The target is a putative pterin-4-alpha-carbinolamine dehydratase: MADLASRECVPCRGGVPPLTGEEIGKLLPQLKGWEVVDEHHLKKTLKFSNFRESQNFVNRVGDLAEEQRHHPEICFGWGVAEITIWTHKIDGLTESDFVLAAKIDRLSEA

The starting antibody Fv, numbered sequentially along each chain, was: VH: QVQLVQSGAEVKKPGASVKVSCKAFGYTFTKGYIHWVRQAPGQGLEWVGWIVIRNGNPNYAQKFQGRVTMTRDTSISTAYMELSRLRSDDTAVYYCARNPDGSLELDIWGQGTMVTVSS VL: DIQMTQSPSSVSASVGDRVTIACRASESIGSRLNWYQQRPGKAPQLLIYAASKLHSGVPSRFSGSGSGTDFTLTINSLQPEDFATYYCQQSKKLPLTFGGGTKLEIK

Predicted complex (target, then binder):
């Protein structure tokens, strides 16, 4: 069975409705340390030893986002990165947001 | 307390345009979506489209693509639907409705705006 | 587009009766099915969302069931104010689509 991290992000063309709270509840347990805010976005904060390590991680997330054509908002500083994911076109959550989050989880496990 | 109030009835000739307004009260207008649904006399309900209020992105049923424009003005909590090149089979009551979450249930409806297209 | 088929198109029943209205989707929609009541001359009103969840303020004599393609709205102990037309609506895909309606007449 393919998990979320094995799937590909699919471009939203405006024809995909936002996920329901029930659908979110089935997907969220497959992620590690992400929270859902207002049924609108995913958010995760990661800690690192120093600025360089947070910067390096953010750059890897950026490369992944370009590959997937699905882009998070990222804020980072000394020893910290905060990643926020939603689908702007519908102003809410889609499966692709969860796929990207799961792929980001794999990056932190390496 | 939560309500949607629409503009009044319109009578139009074929080929004209109509713009219907939908003013929101009693909730955070920028959080959510406004849908437009029409009902021709004696007929069922037909979805026209929706607009994401925060960013103004619309999605239209294919039948109306190229003839409908949905907009909003967040400063006055008002959504708009404009339908152009009207024809007699556009005669209907046009409703606006909001949805509160991803189930896309339309929980609050405006009172409806009758648009009559006749020569 | 997902086609929604309602049956029956009309039904006549007495106060106190139990009435069942069916709705079928042309493809699986999971539980993304809503029900509306429309009284003559009025806007539709939400009754049930997510197939089975009662909207706030809706009397408990209304219930919804089903998943996938087949859904049912049930009205237990029919009241005079239940005279209306009932619509189902899918929210799995855009465009949103409605069933053709079921007119409930009370004798």
């Amino acid at each position: 069975m393919a998990d979320l991290a094995s799937r590909e992000c699919v471009p939203c063309r405006g024809g995909v409705p936002p996920l329901t709270g029930e659908e979110i509840g089935k997907l969220l347990p497959q992620l590690k340390g992400w929270e859902v805010v207002d049924e609108h976005h995913l958010k995760k904060t990661l800690k690192f030893s120093n600025f360089r390590e947070s910067q390096n991680f953010v750059n890897r997330v950026g490369d992944l986002a370009e590959e997937q054509r699905h882009h998070p908002e990222i804020c980072f500083g000394w020893g910290v990165a905060e990643i926020t994911i939603w689908t702007h076109k519908i102003d809410g959550l889609t499966e692709s947001d969860f796929v990207l989050a799961a792929k980001i989880d794999r990056l932190s496990e390496a | 307390q939560v309500q949607l109030v629409q503009s009044g009835a319109e009578v139009k000739k074929p080929g004209a345009s109509v713009k219907v307004s939908c003013k929101a009260f009693g909730y955070t207008f920028t959080k959510g979506y406004i849908h437009w649904v029409r009902q021709a006399p004696g007929q069922g309900l037909e979805w026209v489209g929706w607009i994401v209020i925060r960013n103004g992105n619309p999605n239209y049923a294919q039948k109306f693509q190229g003839r409908v424009t949905m907009t909003r003005d967040t400063s006055i909590s008002t959504a708009y639907m404009e339908l152009s090149r009207l024809r007699s089979d556009d005669t209907a009551v046009y409703y606006c409705a909001r949805n509160p979450d991803g189930s896309l249930e339309l929980d609050i409806w405006g009172q409806g705006t009758m648009v009559t297209v006749s020569s | 587009d997902i086609q929604m088929t309602q049956s029956p198109s009309s039904v006549s029943a007495s106060v106190g009766d139990r009435v069942t209205i069916a709705c079928r989707a042309s493809e699986s929609i999971g539980s993304r099915l809503n029900w509306y009541q429309q009284r003559p001359g009025k806007a539709p009103q939400l009754l049930i969302y997510a197939a089975s969840k009662l909207h706030s303020g809706v009397p408990s004599r209304f219930s919804g069931s089903g998943s996938g393609t087949d859904f049912t709205l049930t009205i237990n102990s029919l009241q005079p104010e239940d005279f209306a037309t009932y619509y189902c609506q899918q929210s799995k895909k855009l465009p949103l689509t409605f069933g053709g309606g079921t007119k409930l007449e009370i004798k």

All structures and outcomes here come from computational predictions assessed at the binding interface, and none was measured.

The first round made VH G102Q in CDR-H3, where the glycine only grazed target loop residues P18, L19 and T20. In this model, the change appeared to leave the antibody worse at binding. The variant could not be placed reliably, so it is only an inference that glutamine was too long for the space. The starting design remained the current lead.

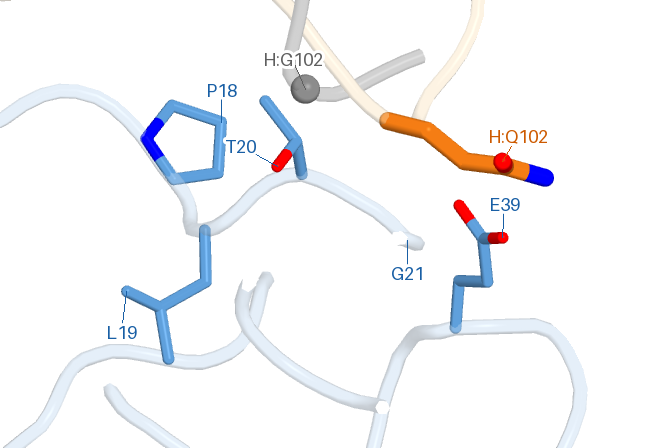
VH G102Q is overlaid on the earlier pose, with the old residue gray, the new one orange, and target P18, L19, T20, G21 and E39 blue. In every panel, a dashed line is a polar contact in that particular model; the description keeps to bonds found in a majority of the models.

Round two combined VH N55V, G102F and L104R. N55 had hydrogen-bonded to the backbone of target H88, G102 had skimmed P18 through T20, and L104 had rested against P17 and P18. With these changes, predicted binding weakened. No dependable pose emerged, but valine lacks a hydrogen-bonding side chain and arginine brings charge to a nonpolar proline surface, so there were several plausible causes.

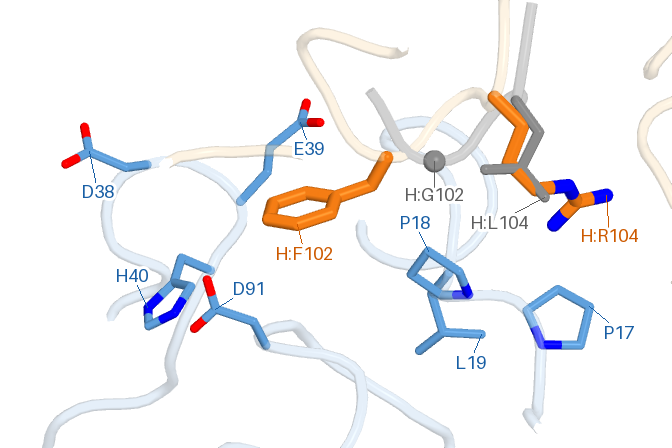
VH G102F and L104R are shown with target P17, P18, L19, E39 and D91.

Round three joined VH G102F, beside the same target loop, to VH K31R and P58A, at positions with no persistent target contact. Introduced into this binder, the set was a predicted setback, and its pose was uncertain. The bulky phenylalanine, shared with round two, was a suspect, though it had not been isolated.

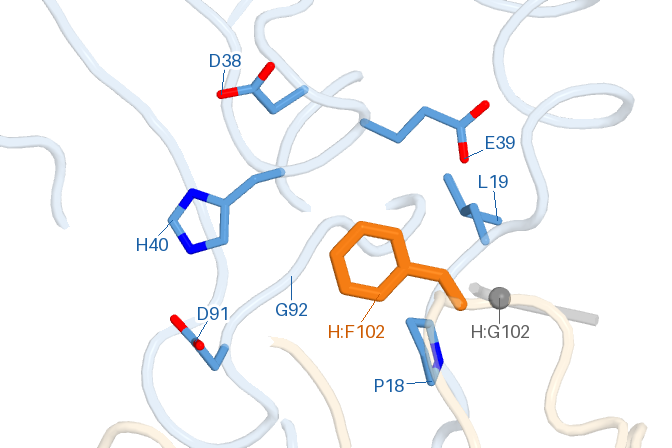
VH G102F is shown among target P18, L19, D38, E39, H40, D91 and G92.

Round four tried VH G102A alone, adding a methyl group where glycine had brushed target P18, L19 and T20. The model suggested a better binder, and this became the current lead. Alanine packed against target P18 and T20, probably filling a small gap without displacing either loop.

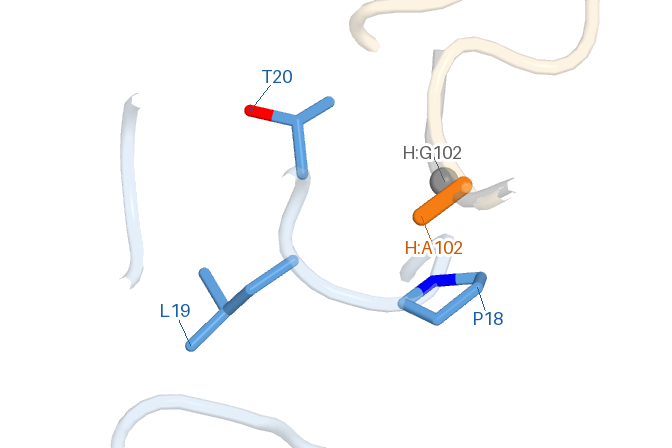
VH G102A is shown beside target P18, L19 and T20.

Round five made VH Y33S with VL S31N and R32E. The tyrosine had hydrogen-bonded to the backbone of target I90 and D91, and the serine had lightly touched E22. The arginine had lain against target P17, bonded to the P18 backbone and formed a salt bridge with E23. With this trio, predicted binding fell sharply. There was no trustworthy pose, but serine probably could not match tyrosine's reach, and glutamate would face an acidic stretch of target helix.

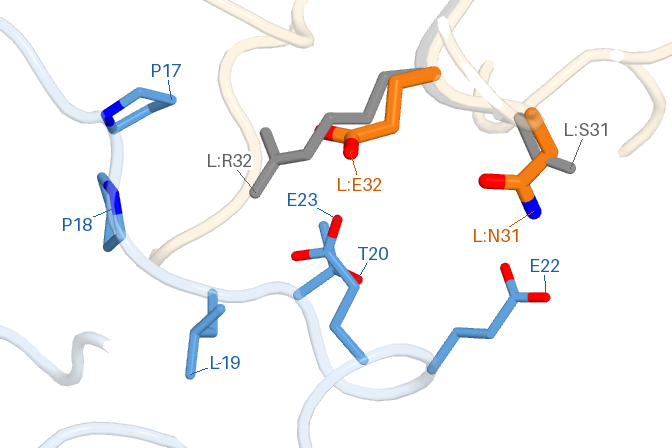
VL R32E and S31N are overlaid on the earlier pose near target P17, P18, T20, E22 and E23.

Round six made VH D101E, lengthening an acidic CDR-H3 residue that had no steady partner on the target. The change was a computed improvement and was carried forward. Glutamate found no steady partner either, although VH Y33 gained packing against target P18. The effect may have been indirect, and the contacts do not settle it.

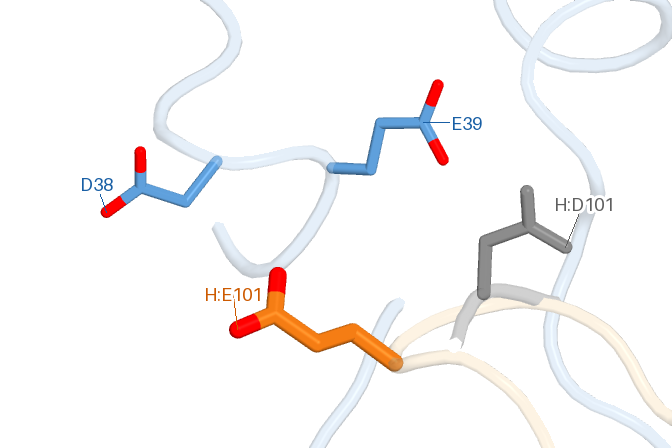
VH D101E is shown with target D38 and E39.

Round seven made VH A102G, removing a methyl group that in the current lead only grazed target P18, L19 and T20. In this model, the reversion left the antibody far worse at binding, with no reliable pose. Such light contacts hardly explain so large an effect, but alanine may also have restrained CDR-H3, since glycine allows a backbone much more freedom.

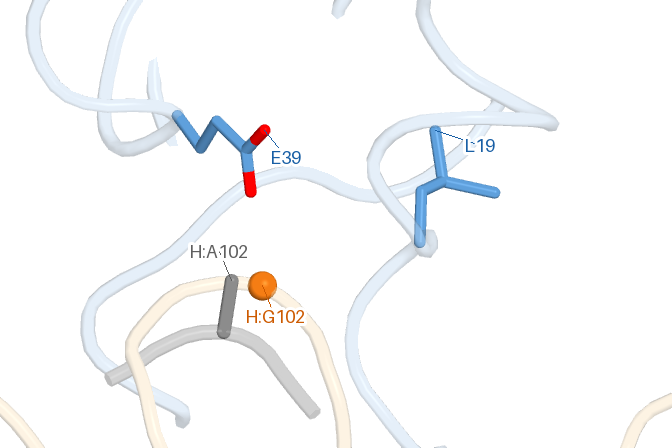
VH A102G is shown with target L19 and E39.

Round eight tested VL R32L, replacing the CDR-L1 arginine that bonded to the target's P18 backbone and paired with E23. With leucine there, predicted binding weakened greatly. The complex could not be modelled with confidence, but a leucine side chain can make neither polar interaction, which suggests that hydrophobic bulk was no substitute for arginine's charge and hydrogen bonding.

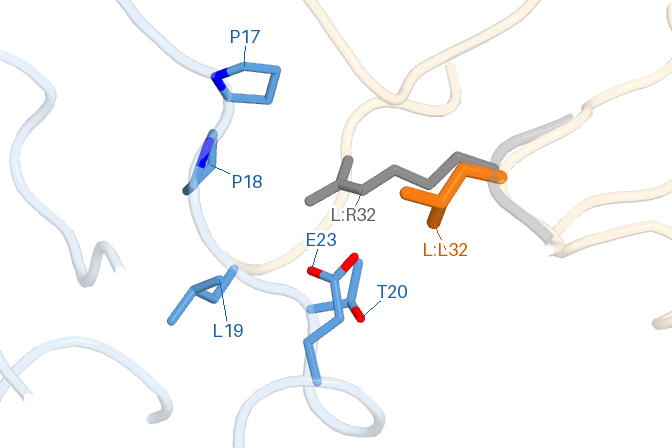
VL R32L is overlaid on the earlier pose beside target P17, P18, L19, T20 and E23.

Round nine combined VH N59F with VL K53Y and L94S. The asparagine had hydrogen-bonded to the backbone of target G14, the lysine had made no lasting contact, and the leucine had covered target G15 and P17. Together they were a large predicted setback. Phenylalanine packed against target G14, K89 and I90, and tyrosine packed against and bonded to E22, while serine scarcely reached G14 and G15. The new aromatic contacts apparently did not repay the lost backbone bond and leucine packing.

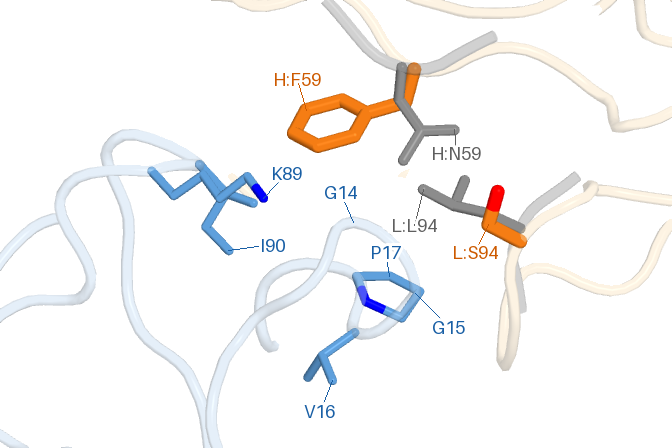
VH N59F and VL L94S are shown with target G14, G15, V16, P17, K89 and I90.

Round ten made VH V52E in CDR-H2, where valine had sat against target I90. The modelled antibody appeared far worse at binding, and its placement was uncertain. A likely reason is the cost of stripping water from a carboxylate next to a hydrophobic side chain.

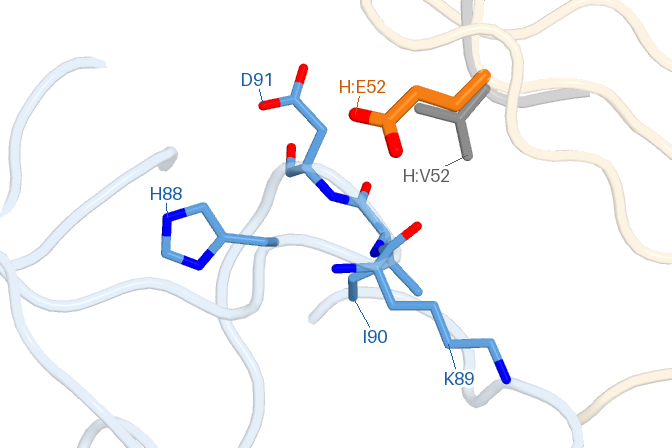
VH V52E is overlaid on the earlier pose near target H88, K89, I90 and D91.

Round eleven made VH R54Q, N59Y and L104F. The arginine had packed and formed a salt bridge with target D91, the asparagine had bonded to the G14 backbone, and the leucine had lain on P17 and P18. With these changes, expected binding dropped steeply, and no convincing pose remained. Glutamine cannot keep the salt bridge, and either ring may have crowded the target loop, but their shares could not be separated.

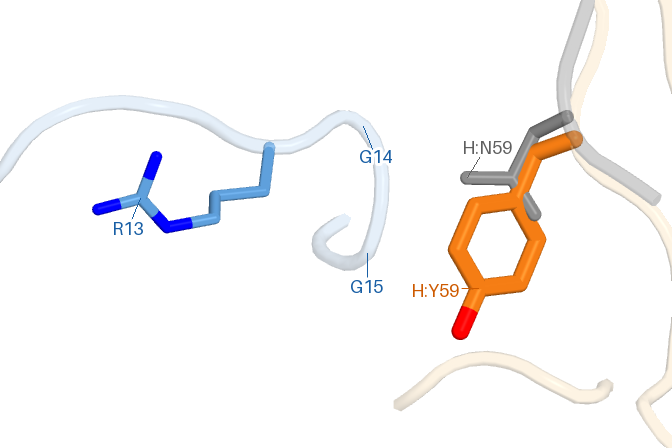
VH N59Y is shown beside target R13, G14 and G15.

Round twelve tried VH A102I, where alanine lightly touched target P18, L19 and T20. Introduced into the current lead, it was a major setback for predicted binding. Isoleucine packed against target E39 instead, suggesting that a branched side chain did not fit the space that had accepted a methyl group.

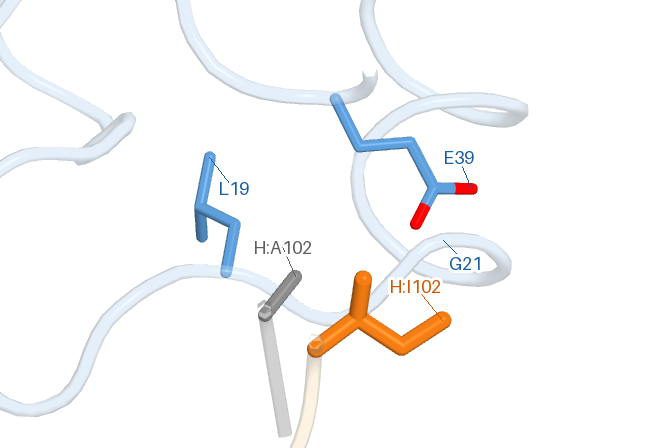
VH A102I is shown with target L19, G21 and E39.

Round thirteen made VH E101R, reversing the charge of a residue with no consistent target contact. In this model, the antibody appeared to bind better, and the variant became the current lead. Arginine made no consistent contact either. Longer-range attraction to target D38 and E39 is plausible, though it would not explain why glutamate had outperformed aspartate.

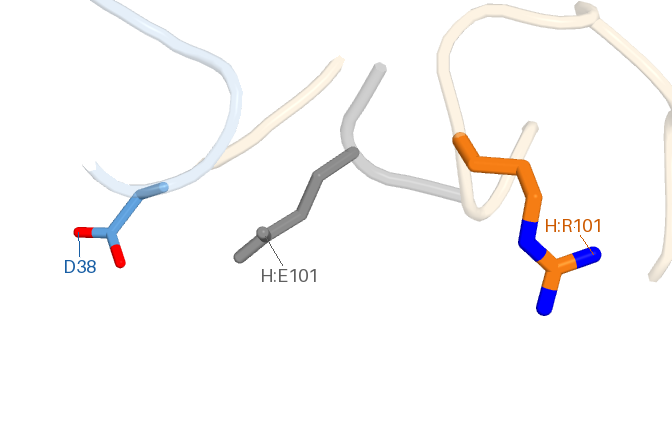
VH E101R is shown with target D38.

Round fourteen combined VH N57D and A102G with VL S91T. The asparagine had just reached target K89, the alanine now packed against P18 and T20, and the serine had grazed P17. With all three, predicted binding improved, and they were carried forward together.

VH D57 packed against target K89 and formed a salt bridge, while the glycine and threonine made only glancing contacts. VH W50 gained packing on target V16, as did VL R32 on T20. Meanwhile VH V52 lost its packing on target I90, VH N59 its bond to G14, and VL L94 its packing on V16. The salt bridge may have outweighed a reversion that was costly alone, but no variant isolated it.

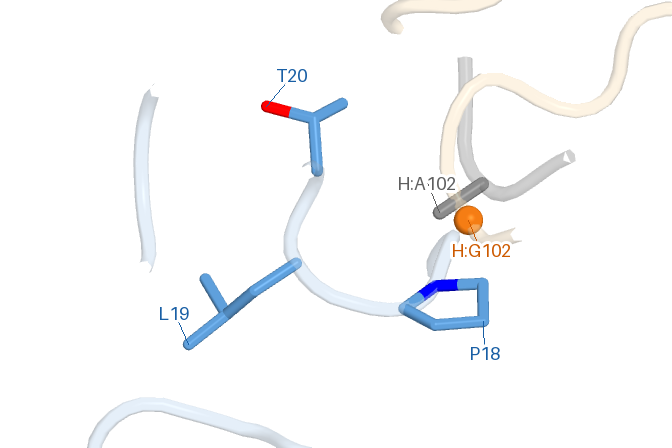
VH A102G is shown beside target P18, L19 and T20.

Round fifteen made VH G102D, where the restored glycine skimmed target P17 through T20 and E39. The change was a large computed setback. Aspartate packed against target P18 but lay close to E39, and repulsion between the carboxylates was the likely problem. Other contacts shifted too, including the loss of a bond from VH N55 to the target's K89 backbone.

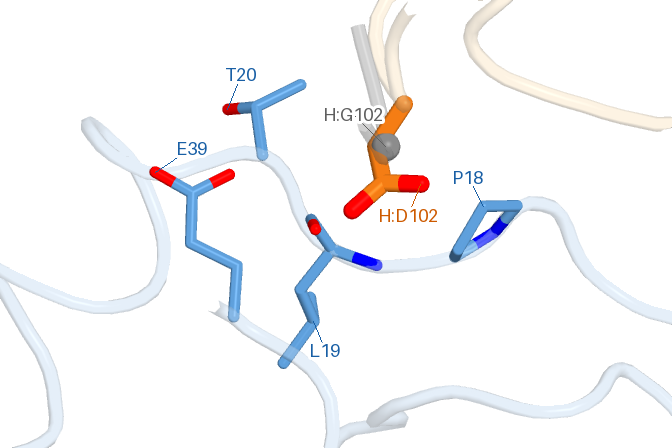
VH G102D is shown with target P18, L19, T20 and E39.

Round sixteen combined VH Y33A and N59Y with VL S31D. The tyrosine had packed against target P18 and I90 and bonded to the I90 backbone, the asparagine had brushed G14 and G15, and the serine had hydrogen-bonded to E22. The model indicated a far poorer binder. Alanine made no steady contact, the new tyrosine rested on target G15, and aspartate sat near the like charge of E22. Both the missing ring at VH 33 and the repulsion could have contributed.

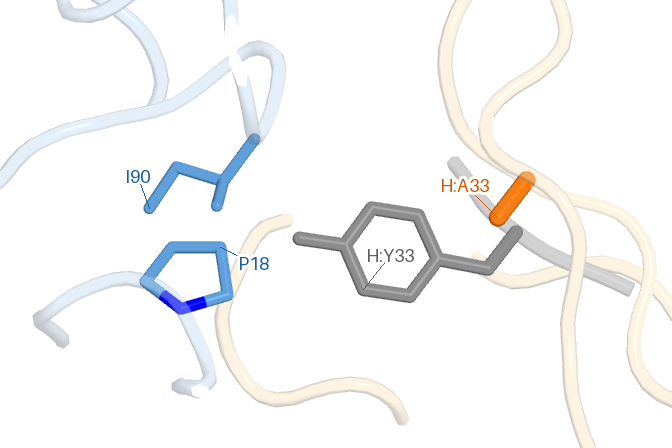
VH Y33A is shown with target P18 and I90.

Round seventeen made VH N55T and G102F with VL S31K. The asparagine had bonded to the backbone of target H88 and K89, the glycine had grazed P17 through T20 and E39, and the serine had bonded to E22. With this set, predicted binding weakened. Threonine kept only faint contacts, and lysine found no stable partner despite the nearby acids. Phenylalanine packed against target P18 and G92, but VH L104 lost its packing on P17 and VL R32 on T20, perhaps because the ring shifted the fit.

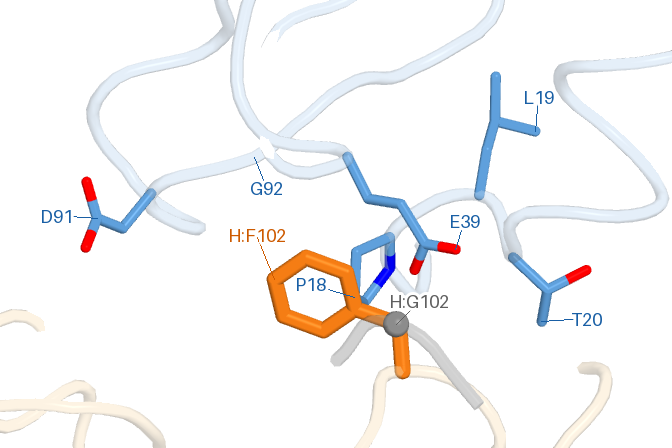
VH G102F is shown among target P18, L19, T20, E39, D91 and G92.

The best design overall came from round fourteen and was predicted to bind far better than the start, with a confidently modelled interface. It differed by VH N57D, VH D101R and VL S91T, and in its final model VH R101 packed against target E39. Its sequence was: VH: QVQLVQSGAEVKKPGASVKVSCKAFGYTFTKGYIHWVRQAPGQGLEWVGWIVIRNGDPNYAQKFQGRVTMTRDTSISTAYMELSRLRSDDTAVYYCARNPRGSLELDIWGQGTMVTVSS VL: DIQMTQSPSSVSASVGDRVTIACRASESIGSRLNWYQQRPGKAPQLLIYAASKLHSGVPSRFSGSGSGTDFTLTINSLQPEDFATYYCQQTKKLPLTFGGGTKLEIK

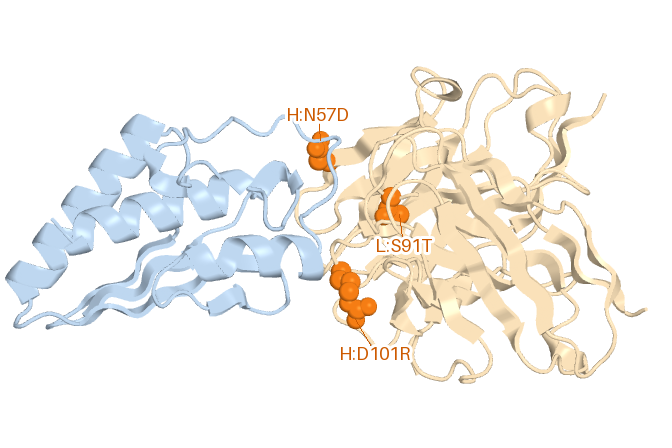
The final complex is shown with the target pale blue, the binder pale orange, and side chains that differ from the start as orange spheres.

The predictions favored a binder that gripped two stretches of the target, G14 to E23 and H88 to D91. A tyrosine at VH 33 bridged them, packing against target P18 and I90 and bonding to the backbone. Nonpolar side chains at VH W50, VH L104 and VL L94 covered target G15 to P17. Around them, complementary charges paired VL R32 with target E23, VH R54 with D91 and VH D57 with K89. Small polar residues added hydrogen bonds, VH N55 to the target's H88 and K89 backbone and VL S31 to E22, and arginine did best of the residues tried at VH 101. Several of these preferences rest on contacts or grouped changes alone.

The models disfavored losing the arginine at VL 32, or placing an acid at VH 52 beside target I90 or at VH 102 beside E39. VH 102 did best when small and uncharged: alanine won the single-change comparisons, although the best design carried glycine. Every set that introduced a new aromatic ring was predicted to bind worse, even when the ring made contacts of its own.